Our target is a Streptomyces protein annotated as containing a galactose oxidase early set domain, and our sequence may be just one domain of it. The site is a face of strands and loops with a little helix, offering hydrophobic side chains, polar groups and positive charge.

Here is the target: MSGVPRAAQRYASTFQVATTTPGRVSKAVLVAPITSTHSVDTSQRRLELPIASRSGNNLVLRTPQSAKDAPPGFYMVFLLDDKGVPSTAQWVQLSPGA

And here is the starting antibody Fv: VH: QVQLQQSRAELARPGASVKMSCKASGYTFTDALIQWVKQRPGQALEWIGYINPKSGYTKNNQKFKDKATLTADKSSSTAYMQLSSLTSDDSAVYYCARMYLSDVYWGQGTTLTVSS VL: DIVLTQSPAILSVTPGDSVSLSCRASQSVFVELHWYQQRSHESPRLLITYAITLASGIPSRFSGNGSGTDFTLNINSVETEDFGMYFCQQLDDTPFTFGGGTKLEIK

Folding the sequences together gives this model.
Amino acid sequence: MSGVPRAAQRYASTFQVATTTPGRVSKAVLVAPITSTHSVDTSQRRLELPIASRSGNNLVLRTPQSAKDAPPGFYMVFLLDDKGVPSTAQWVQLSPGA
Amino acid sequence: QVQLQQSRAELARPGASVKMSCKASGYTFTDALIQWVKQRPGQALEWIGYINPKSGYTKNNQKFKDKATLTADKSSSTAYMQLSSLTSDDSAVYYCARMYLSDVYWGQGTTLTVSS
Amino acid sequence: DIVLTQSPAILSVTPGDSVSLSCRASQSVFVELHWYQQRSHESPRLLITYAITLASGIPSRFSGNGSGTDFTLNINSVETEDFGMYFCQQLDDTPFTFGGGTKLEIK
């Protein structure tokens, strides 16, 4: 099951994603679906997110520093193990906020 | 529920043009992209391009740049593809498909036959 | 253009067999790969989205794995309605190309 966080996530911040095996995750990758990037070059639709911490059934990930790195919109988060095997997607929305 | 109703089969002569339609219902037309795909009998699928109905922006496979023109009418929730300068190589089934987040929903296809 | 190579071209099986279909990309598409089923005289139907996620309404005997350049569609215990064509499509970069397909046919 993949859930969208209740509120849009801010830039230069953190958010949690669920995983039953947080210790097995080596990378987190943010991927924009094509409908979120309309006329933008699709080669800029992927971004690795730093893992800030691991706890219980969660990871804490860092959001991009600014909209220049990832435009506002809906994204998928994929969690990769040490062999590069991806999880199912978890959705997140990025917003510039106030 | 999502539906994409494509226009009926077309029979055309070489050198003519045809305009096919793809009428959408069951969702907000401007929220999703519509891609167009060609399939000759017994052949693989060929990607023609997509249109963003909200903006009218299109992205076409270079192979079809001078062959296919994609448009959309927001008021009727209908996407269109016009094929020009028809040849027998254009004889195929043409699909529209809605691309929304992780989902892709296909229309039933429109068969085009180009014969002299 | 990104080339997707599907193998085998034809796979002949008996209902109840388990099979794996391959799709290989000429360059990395990360997870931007969908799998479709096309039964005879029908439009394509989405099976797997983003390499591994089962599409809504698709039986759990279907699964996908892979990322980067090598992708696999698995069908556990093939049923008679599963015979037909299977295509992969990459959505990493336009044109959003398809593989040549694998025909799954009754032995």

Residues are numbered sequentially along each chain, not by an antibody scheme, and binder residues are marked VH or VL. All structures and outcomes are computed rather than measured, with each effect coming from a comparison of predicted interfaces.

At the start, VH meets the target's loop around Ile34 and Thr35, while VL covers the area around the target's Phe78 and forms salt bridges with its Arg45 and Arg46. Each candidate is built on the best design so far and compared with it.

We begin with VH Tyr57Phe and VL Phe30Ile, and computed binding goes down sharply. VH Tyr57, in CDR-H2, only grazes the target's His38, whereas VL Phe30, in CDR-L1, lies against the target's Val29, Val31, Arg46, Phe78 and Leu80. The candidate cannot be placed reliably, so we have no new contacts to inspect. Losing that well-surrounded ring is a plausible cause, but the mutations come together.

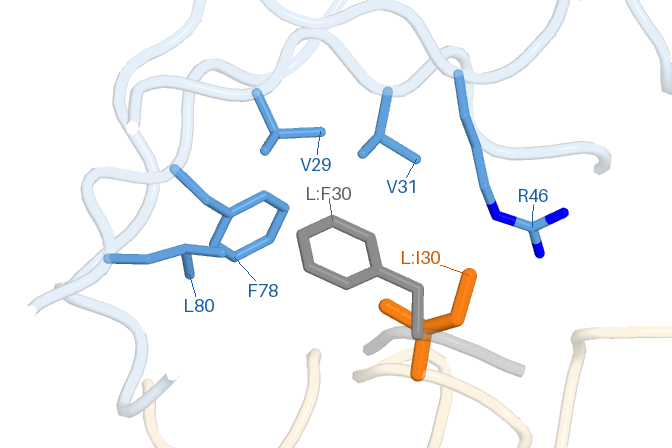
VL Phe30Ile near the target's Val29, Val31, Arg46, Phe78 and Leu80, with the old side chain gray, the new one orange and target residues blue. Here and below, any dashes link polar atoms that lie close in one sampled model; a bond that most other predictions lack is treated as absent in the text.

Next come VH Ala32Gly and VH Asn52Gln, which are predicted to improve binding. In CDR-H1, VH Gly32 brushes the target's Thr35, which alanine does not steadily reach. In CDR-H2, the longer VH Gln52 adds a light touch on the target's Thr37 to one on His38. These faint contacts say little about the cause, but we carry both mutations forward.

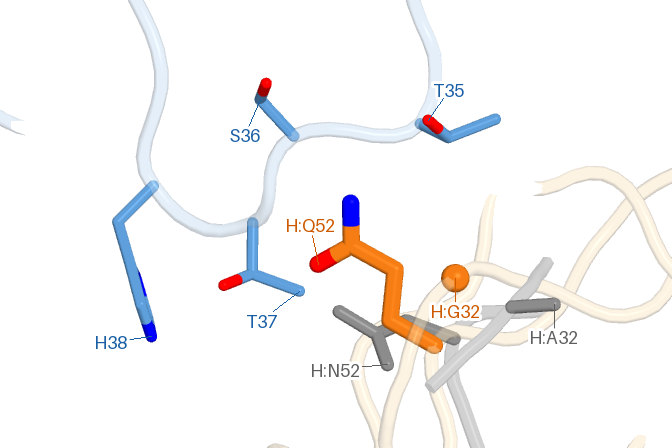
VH Asn52Gln and VH Ala32Gly beside the target's Thr35, Ser36, Thr37 and His38.

With VL Thr53Ile, in CDR-L2, the modelled interface improves. Threonine only skims the target's Thr88 and Ala89, while isoleucine settles against the target's Met1 and Ala89. Nearby, VL Tyr50 gains a hydrogen bond to the backbone of the target's Ile34. A nonpolar side chain seems to suit these nonpolar neighbours, and we keep it.

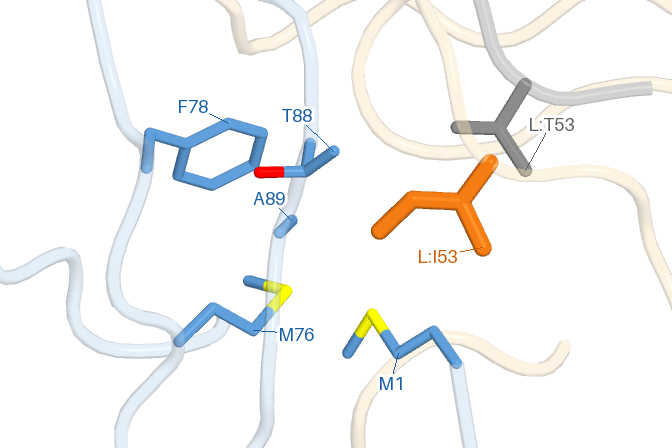
VL Thr53Ile among the target's Met1, Met76, Phe78, Thr88 and Ala89.

In the same loop we try VL Tyr50Ile, and the candidate ranks worse. Isoleucine still rests on the target's Met76 and Phe78, but has no hydroxyl to bond with the backbone of the target's Ile34. Tyrosine probably earns its place by offering both a broad ring and a polar tip.

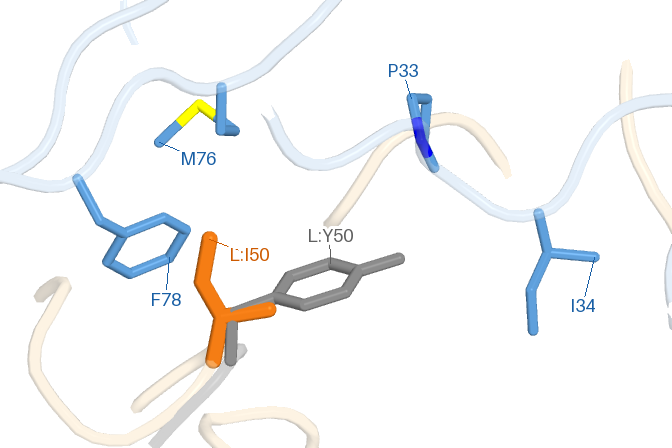
VL Tyr50Ile with the target's Pro33, Ile34, Met76 and Phe78.

Now VL Phe30Val, on its own, is expected to hurt badly. Phenylalanine spans the target's Val29, Arg46 and Leu80, and valine retains only Arg46. Here we can assign the loss to a single position, where a small branched side chain apparently cannot stand in for the ring.

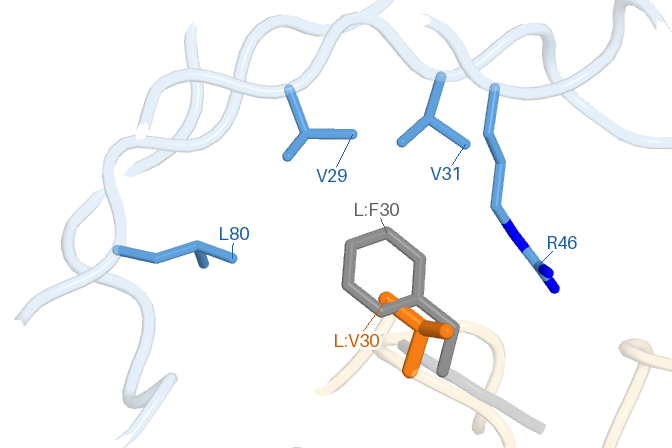
VL Phe30Val facing the target's Val29, Val31, Arg46 and Leu80.

Pair VL Tyr50Ile with VL Leu91Met, and computed binding goes down. In CDR-L3, methionine makes firmer contact with the target's Ile34 than leucine does. But the hydrogen bond from VL Tyr50 is missing again, and the added packing does not rescue a mutation that already does poorly alone.

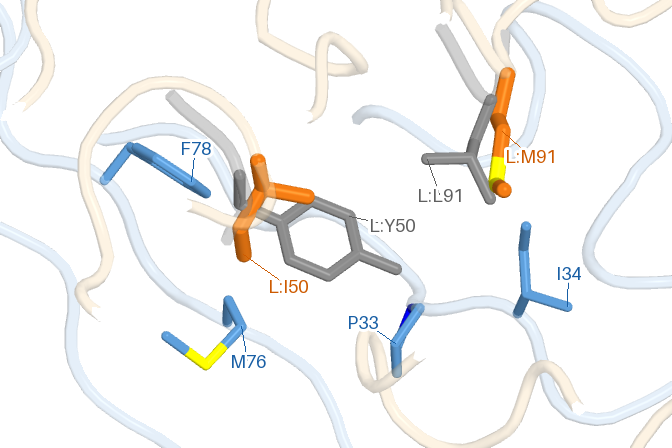
VL Tyr50Ile and VL Leu91Met near the target's Pro33, Ile34, Met76 and Phe78.

With VH Gly32Ala and VL Val29Leu, the ranking stays about level. VH Ala32 gives up the faint touch on the target's Thr35, while the backbone of VL Leu29, in CDR-L1, bonds to the target's Arg46. The effects may be small or may cancel, and we adopt neither mutation.

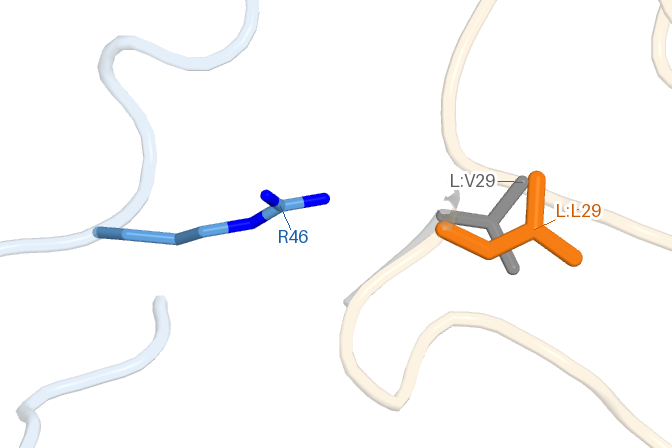
VL Val29Leu next to the target's Arg46.

The combination of VH Gln52Asn and VL Phe30Leu is predicted to impair binding severely. The shorter VH Asn52 loses a hydrogen bond that glutamine makes to the target's His38 in the best design so far. VL Leu30, like valine before it, holds the target's Arg46 but loses Val29 and Leu80. That resemblance suggests hydrophobicity alone is not enough here, though the VH mutation may contribute.

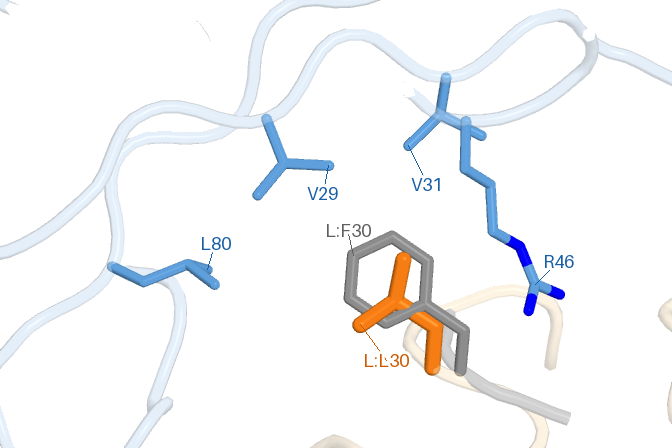
VL Phe30Leu with the target's Val29, Val31, Arg46 and Leu80.

We turn to VH Leu33Phe and VH Tyr100Ile, and the modelled interface deteriorates. VH Phe33, in CDR-H1, adds the target's Ile34 to leucine's contact with Thr35, while VL Phe96 loses its own contact with that isoleucine. VH position 100, in CDR-H3, only grazes the target's Thr35 either way. The new ring may displace a neighbour, but the contacts leave the cause open.

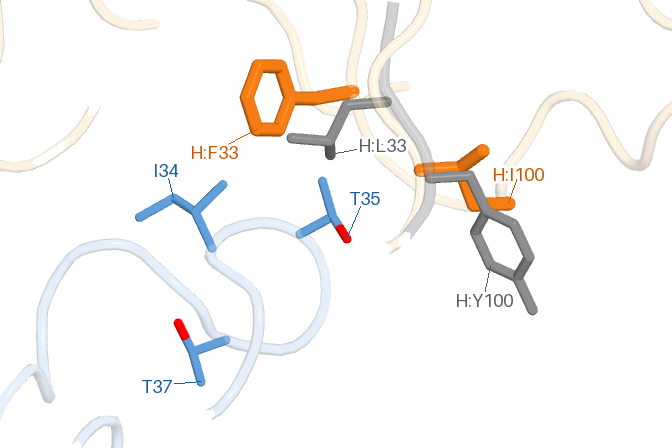
VH Leu33Phe and VH Tyr100Ile beside the target's Ile34, Thr35 and Thr37.

What about VH Ser102Ala with VL Asp92Glu? Computed binding goes up. VH position 102, in CDR-H3, stays against the target's Trp91, now without a hydroxyl. In CDR-L3, aspartate forms a salt bridge with the target's Arg46, whereas glutamate pairs with both Arg45 and Arg46. Its extra methylene plausibly supplies the reach, although alanine may also suit the tryptophan's nonpolar surface. Both go into the best design so far.

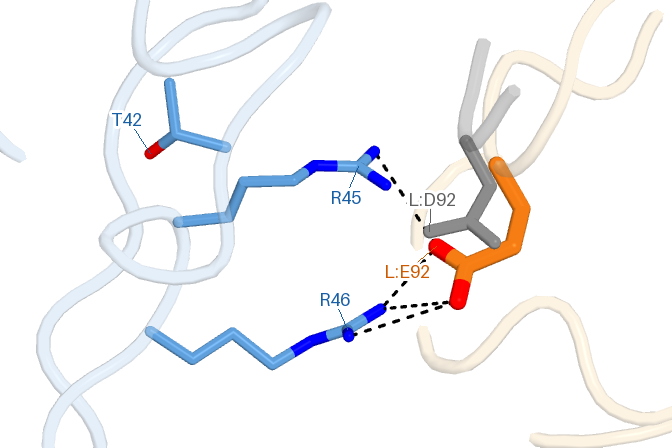
VL Asp92Glu near the target's Thr42, Arg45 and Arg46.

The following candidate carries two reversions, VL Ile53Thr and VL Glu92Asp, and ranks worse. Threonine lets go of the target's Met1 and Ala89, barely reaching Thr88. Aspartate keeps the salt bridge to the target's Arg46 but loses the one to Arg45. Both changes fit our earlier reading, without telling us how the cost divides.

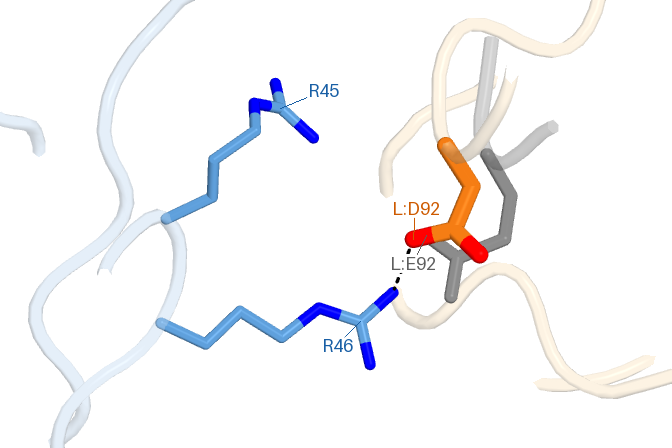
VL Glu92Asp facing the target's Arg45 and Arg46.

Now take VH Gly32Leu, VH Met99Gln, VL Ile52Val and VL Leu91Phe together, and the modelled interface deteriorates greatly. VH Leu32 and VH Gln99, the latter in CDR-H3, make firmer contact with the target's Thr35 and Ile34, respectively. However, shortening VL Ile52 in CDR-L2 loosens its fit against the target's Phe78, Pro86 and Thr88. VL Phe91 keeps contact with the target's Ile34 but loses a backbone hydrogen bond to Arg45, and VL Glu32 loses its salt bridge to that arginine. Those losses may outweigh the gains, but no single mutation can be blamed.

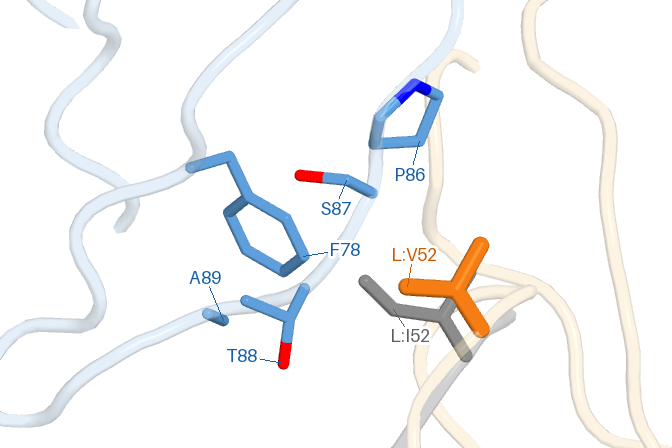
VL Ile52Val against the target's Phe78, Pro86, Ser87, Thr88 and Ala89.

For VH Gly32Ser with VL Phe30Tyr, computed binding is essentially unchanged. VH Ser32 has no lasting contact, where glycine brushes the target's Thr35. VL Tyr30 keeps the target's Arg46 but loses Val29, Val31 and Leu80. Notice that valine and leucine also keep only the arginine, yet those candidates fare far worse, so the list of neighbours does not explain the difference. Perhaps what counts is an aromatic ring against the arginine's flat, charged end. We stay with VH Gly32 and VL Phe30.

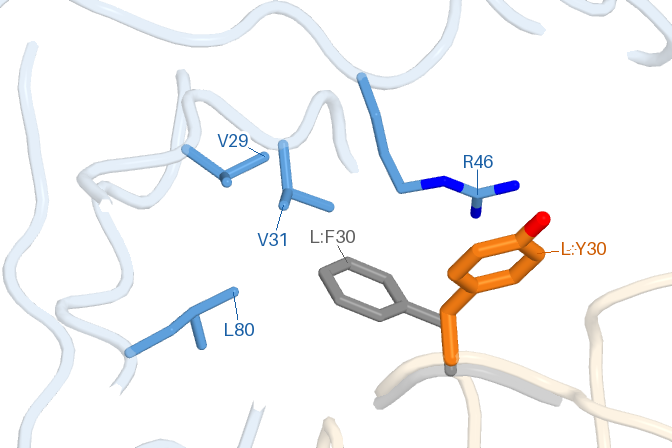
VL Phe30Tyr with the target's Val29, Val31, Arg46 and Leu80.

Trimming one side chain with VL Ile53Val leaves the ranking about the same. Valine gives up the target's Met1 and only skims Met76 and Ala89. Since the similarly sized threonine does less well than isoleucine, nonpolar character may matter more here than those particular contacts. Isoleucine stays.

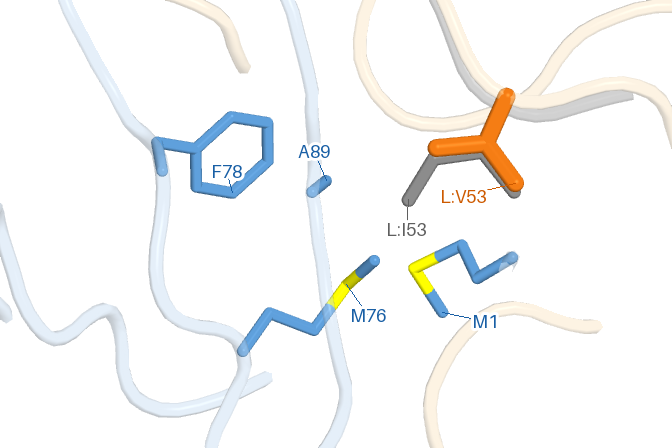
VL Ile53Val near the target's Met1, Met76, Phe78 and Ala89.

We move to VH Gln52Thr and VL Leu91Tyr, which are expected to make little difference. VH Gln52 by now has no stable contact, and threonine just reaches the target's Ser36. VL Tyr91 loses leucine's contact with the target's Ile34 and its backbone bond to Arg45. Meanwhile VH Leu33 and VH Leu101 gain contacts with the target's Ile34, which may compensate. Neither mutation is retained.

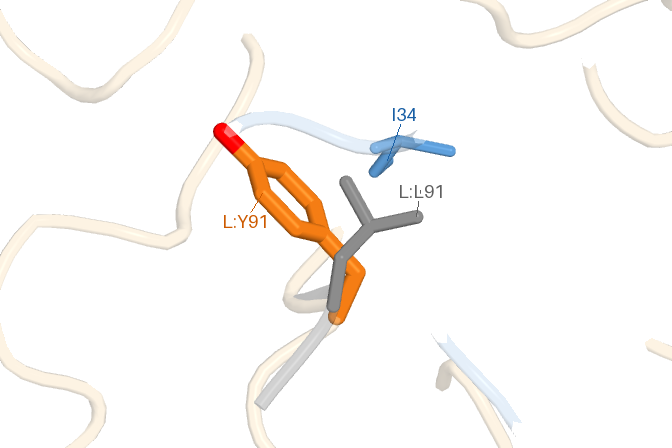
VL Leu91Tyr beside the target's Ile34.

Then we have VH Gln52Asp, VH Lys54Arg, VL Ile53Met and VL Ala55Gly, and this set is predicted to improve binding. Unlike glutamine, VH Asp52 sits against the target's Thr37 and hydrogen bonds to both its side chain and its backbone, a natural role for a carboxylate. Flexible VL Met53 keeps the target's Ala89 and trades Met1 for Met76 and Trp91. VH Arg54, in CDR-H2, only brushes the target's Ser36, and VL position 55, in CDR-L2, makes no regular contact before or after. Elsewhere, VH Gly32 gains a backbone bond with the target's Thr35, while VL Tyr50 loses its hydrogen bond, so that bond seems dispensable here. The aspartate and methionine are the likeliest contributors, but neither is tested alone. We keep the whole set.

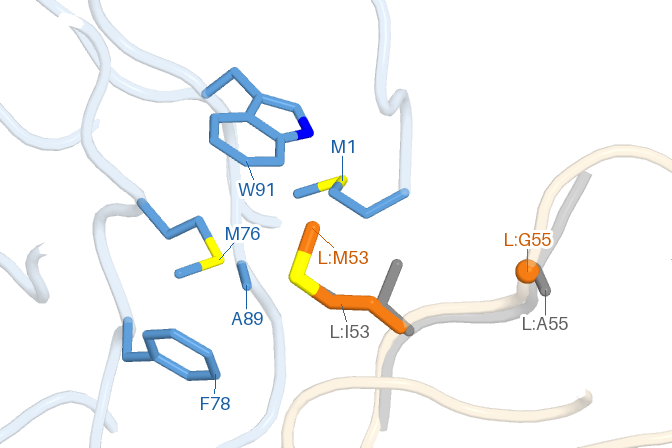
VL Ile53Met and VL Ala55Gly with the target's Met1, Met76, Phe78, Ala89 and Trp91.

With VH Tyr50Phe and VL Ile52Phe, computed binding goes down. In CDR-H2, VH position 50 loses its hydroxyl and shifts from the target's Thr37 to Val40. VL Phe52 keeps the target's Phe78, Pro86 and Thr88 but swaps Ala89 for Ser87. VH Leu101 also loses its backbone bond with the target's Ile34, while gaining one to Thr35. The fit may be shifting unfavorably, though we cannot say which mutation is responsible.

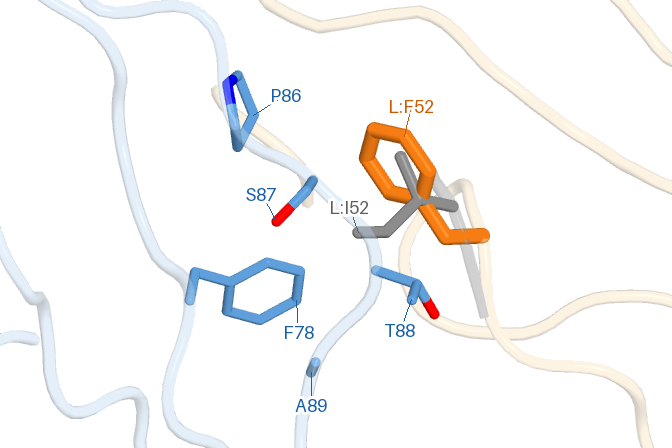
VL Ile52Phe among the target's Phe78, Pro86, Ser87, Thr88 and Ala89.

Our best design overall therefore carries VH Ala32Gly, Asn52Asp, Lys54Arg and Ser102Ala, together with VL Thr53Met, Ala55Gly and Asp92Glu. It ranks far better than the start, and its interface is predicted with confidence.

Here is its sequence: VH: QVQLQQSRAELARPGASVKMSCKASGYTFTDGLIQWVKQRPGQALEWIGYIDPRSGYTKNNQKFKDKATLTADKSSSTAYMQLSSLTSDDSAVYYCARMYLADVYWGQGTTLTVSS VL: DIVLTQSPAILSVTPGDSVSLSCRASQSVFVELHWYQQRSHESPRLLITYAIMLGSGIPSRFSGNGSGTDFTLNINSVETEDFGMYFCQQLEDTPFTFGGGTKLEIK

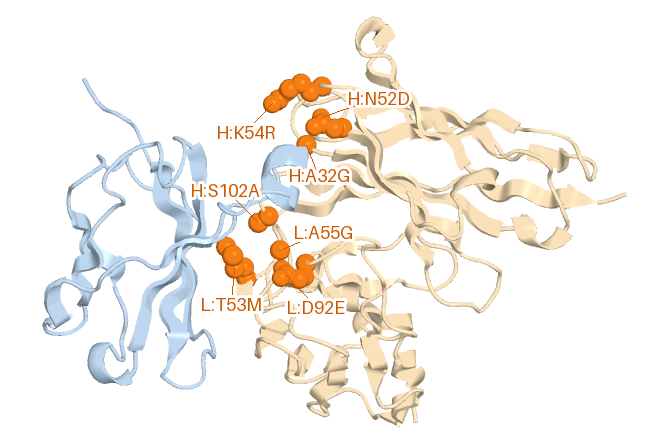
The whole final complex, with the target pale blue, the binder pale orange and side chains that differ from the start shown as orange spheres.

So what does this target want? The predictions favor an aromatic ring at VL position 30, against the target's Arg46, and acids at VL positions 32 and 92, with glutamate at 92 reaching both Arg45 and Arg46. Over the target's Met76, Phe78, Ala89 and Trp91, they favor VL Tyr50, VL Ile52 and a nonpolar residue such as methionine at VL position 53, with VH Ala102 alongside. Along the target's stretch from Pro33 to Thr37, they favor backbone hydrogen bonds from VH Gly32 and VH Leu101, packing from VH Leu33 and VH Tyr50, and a hydrogen bond acceptor such as VH Asp52.

The predictions argue most clearly against an aliphatic side chain at VL position 30, and also against isoleucine at VL position 50 or threonine at VL position 53. More tentatively, since these mutations only appear in combinations, they discourage shrinking or enlarging VL Ile52 and putting a ring at VH position 33.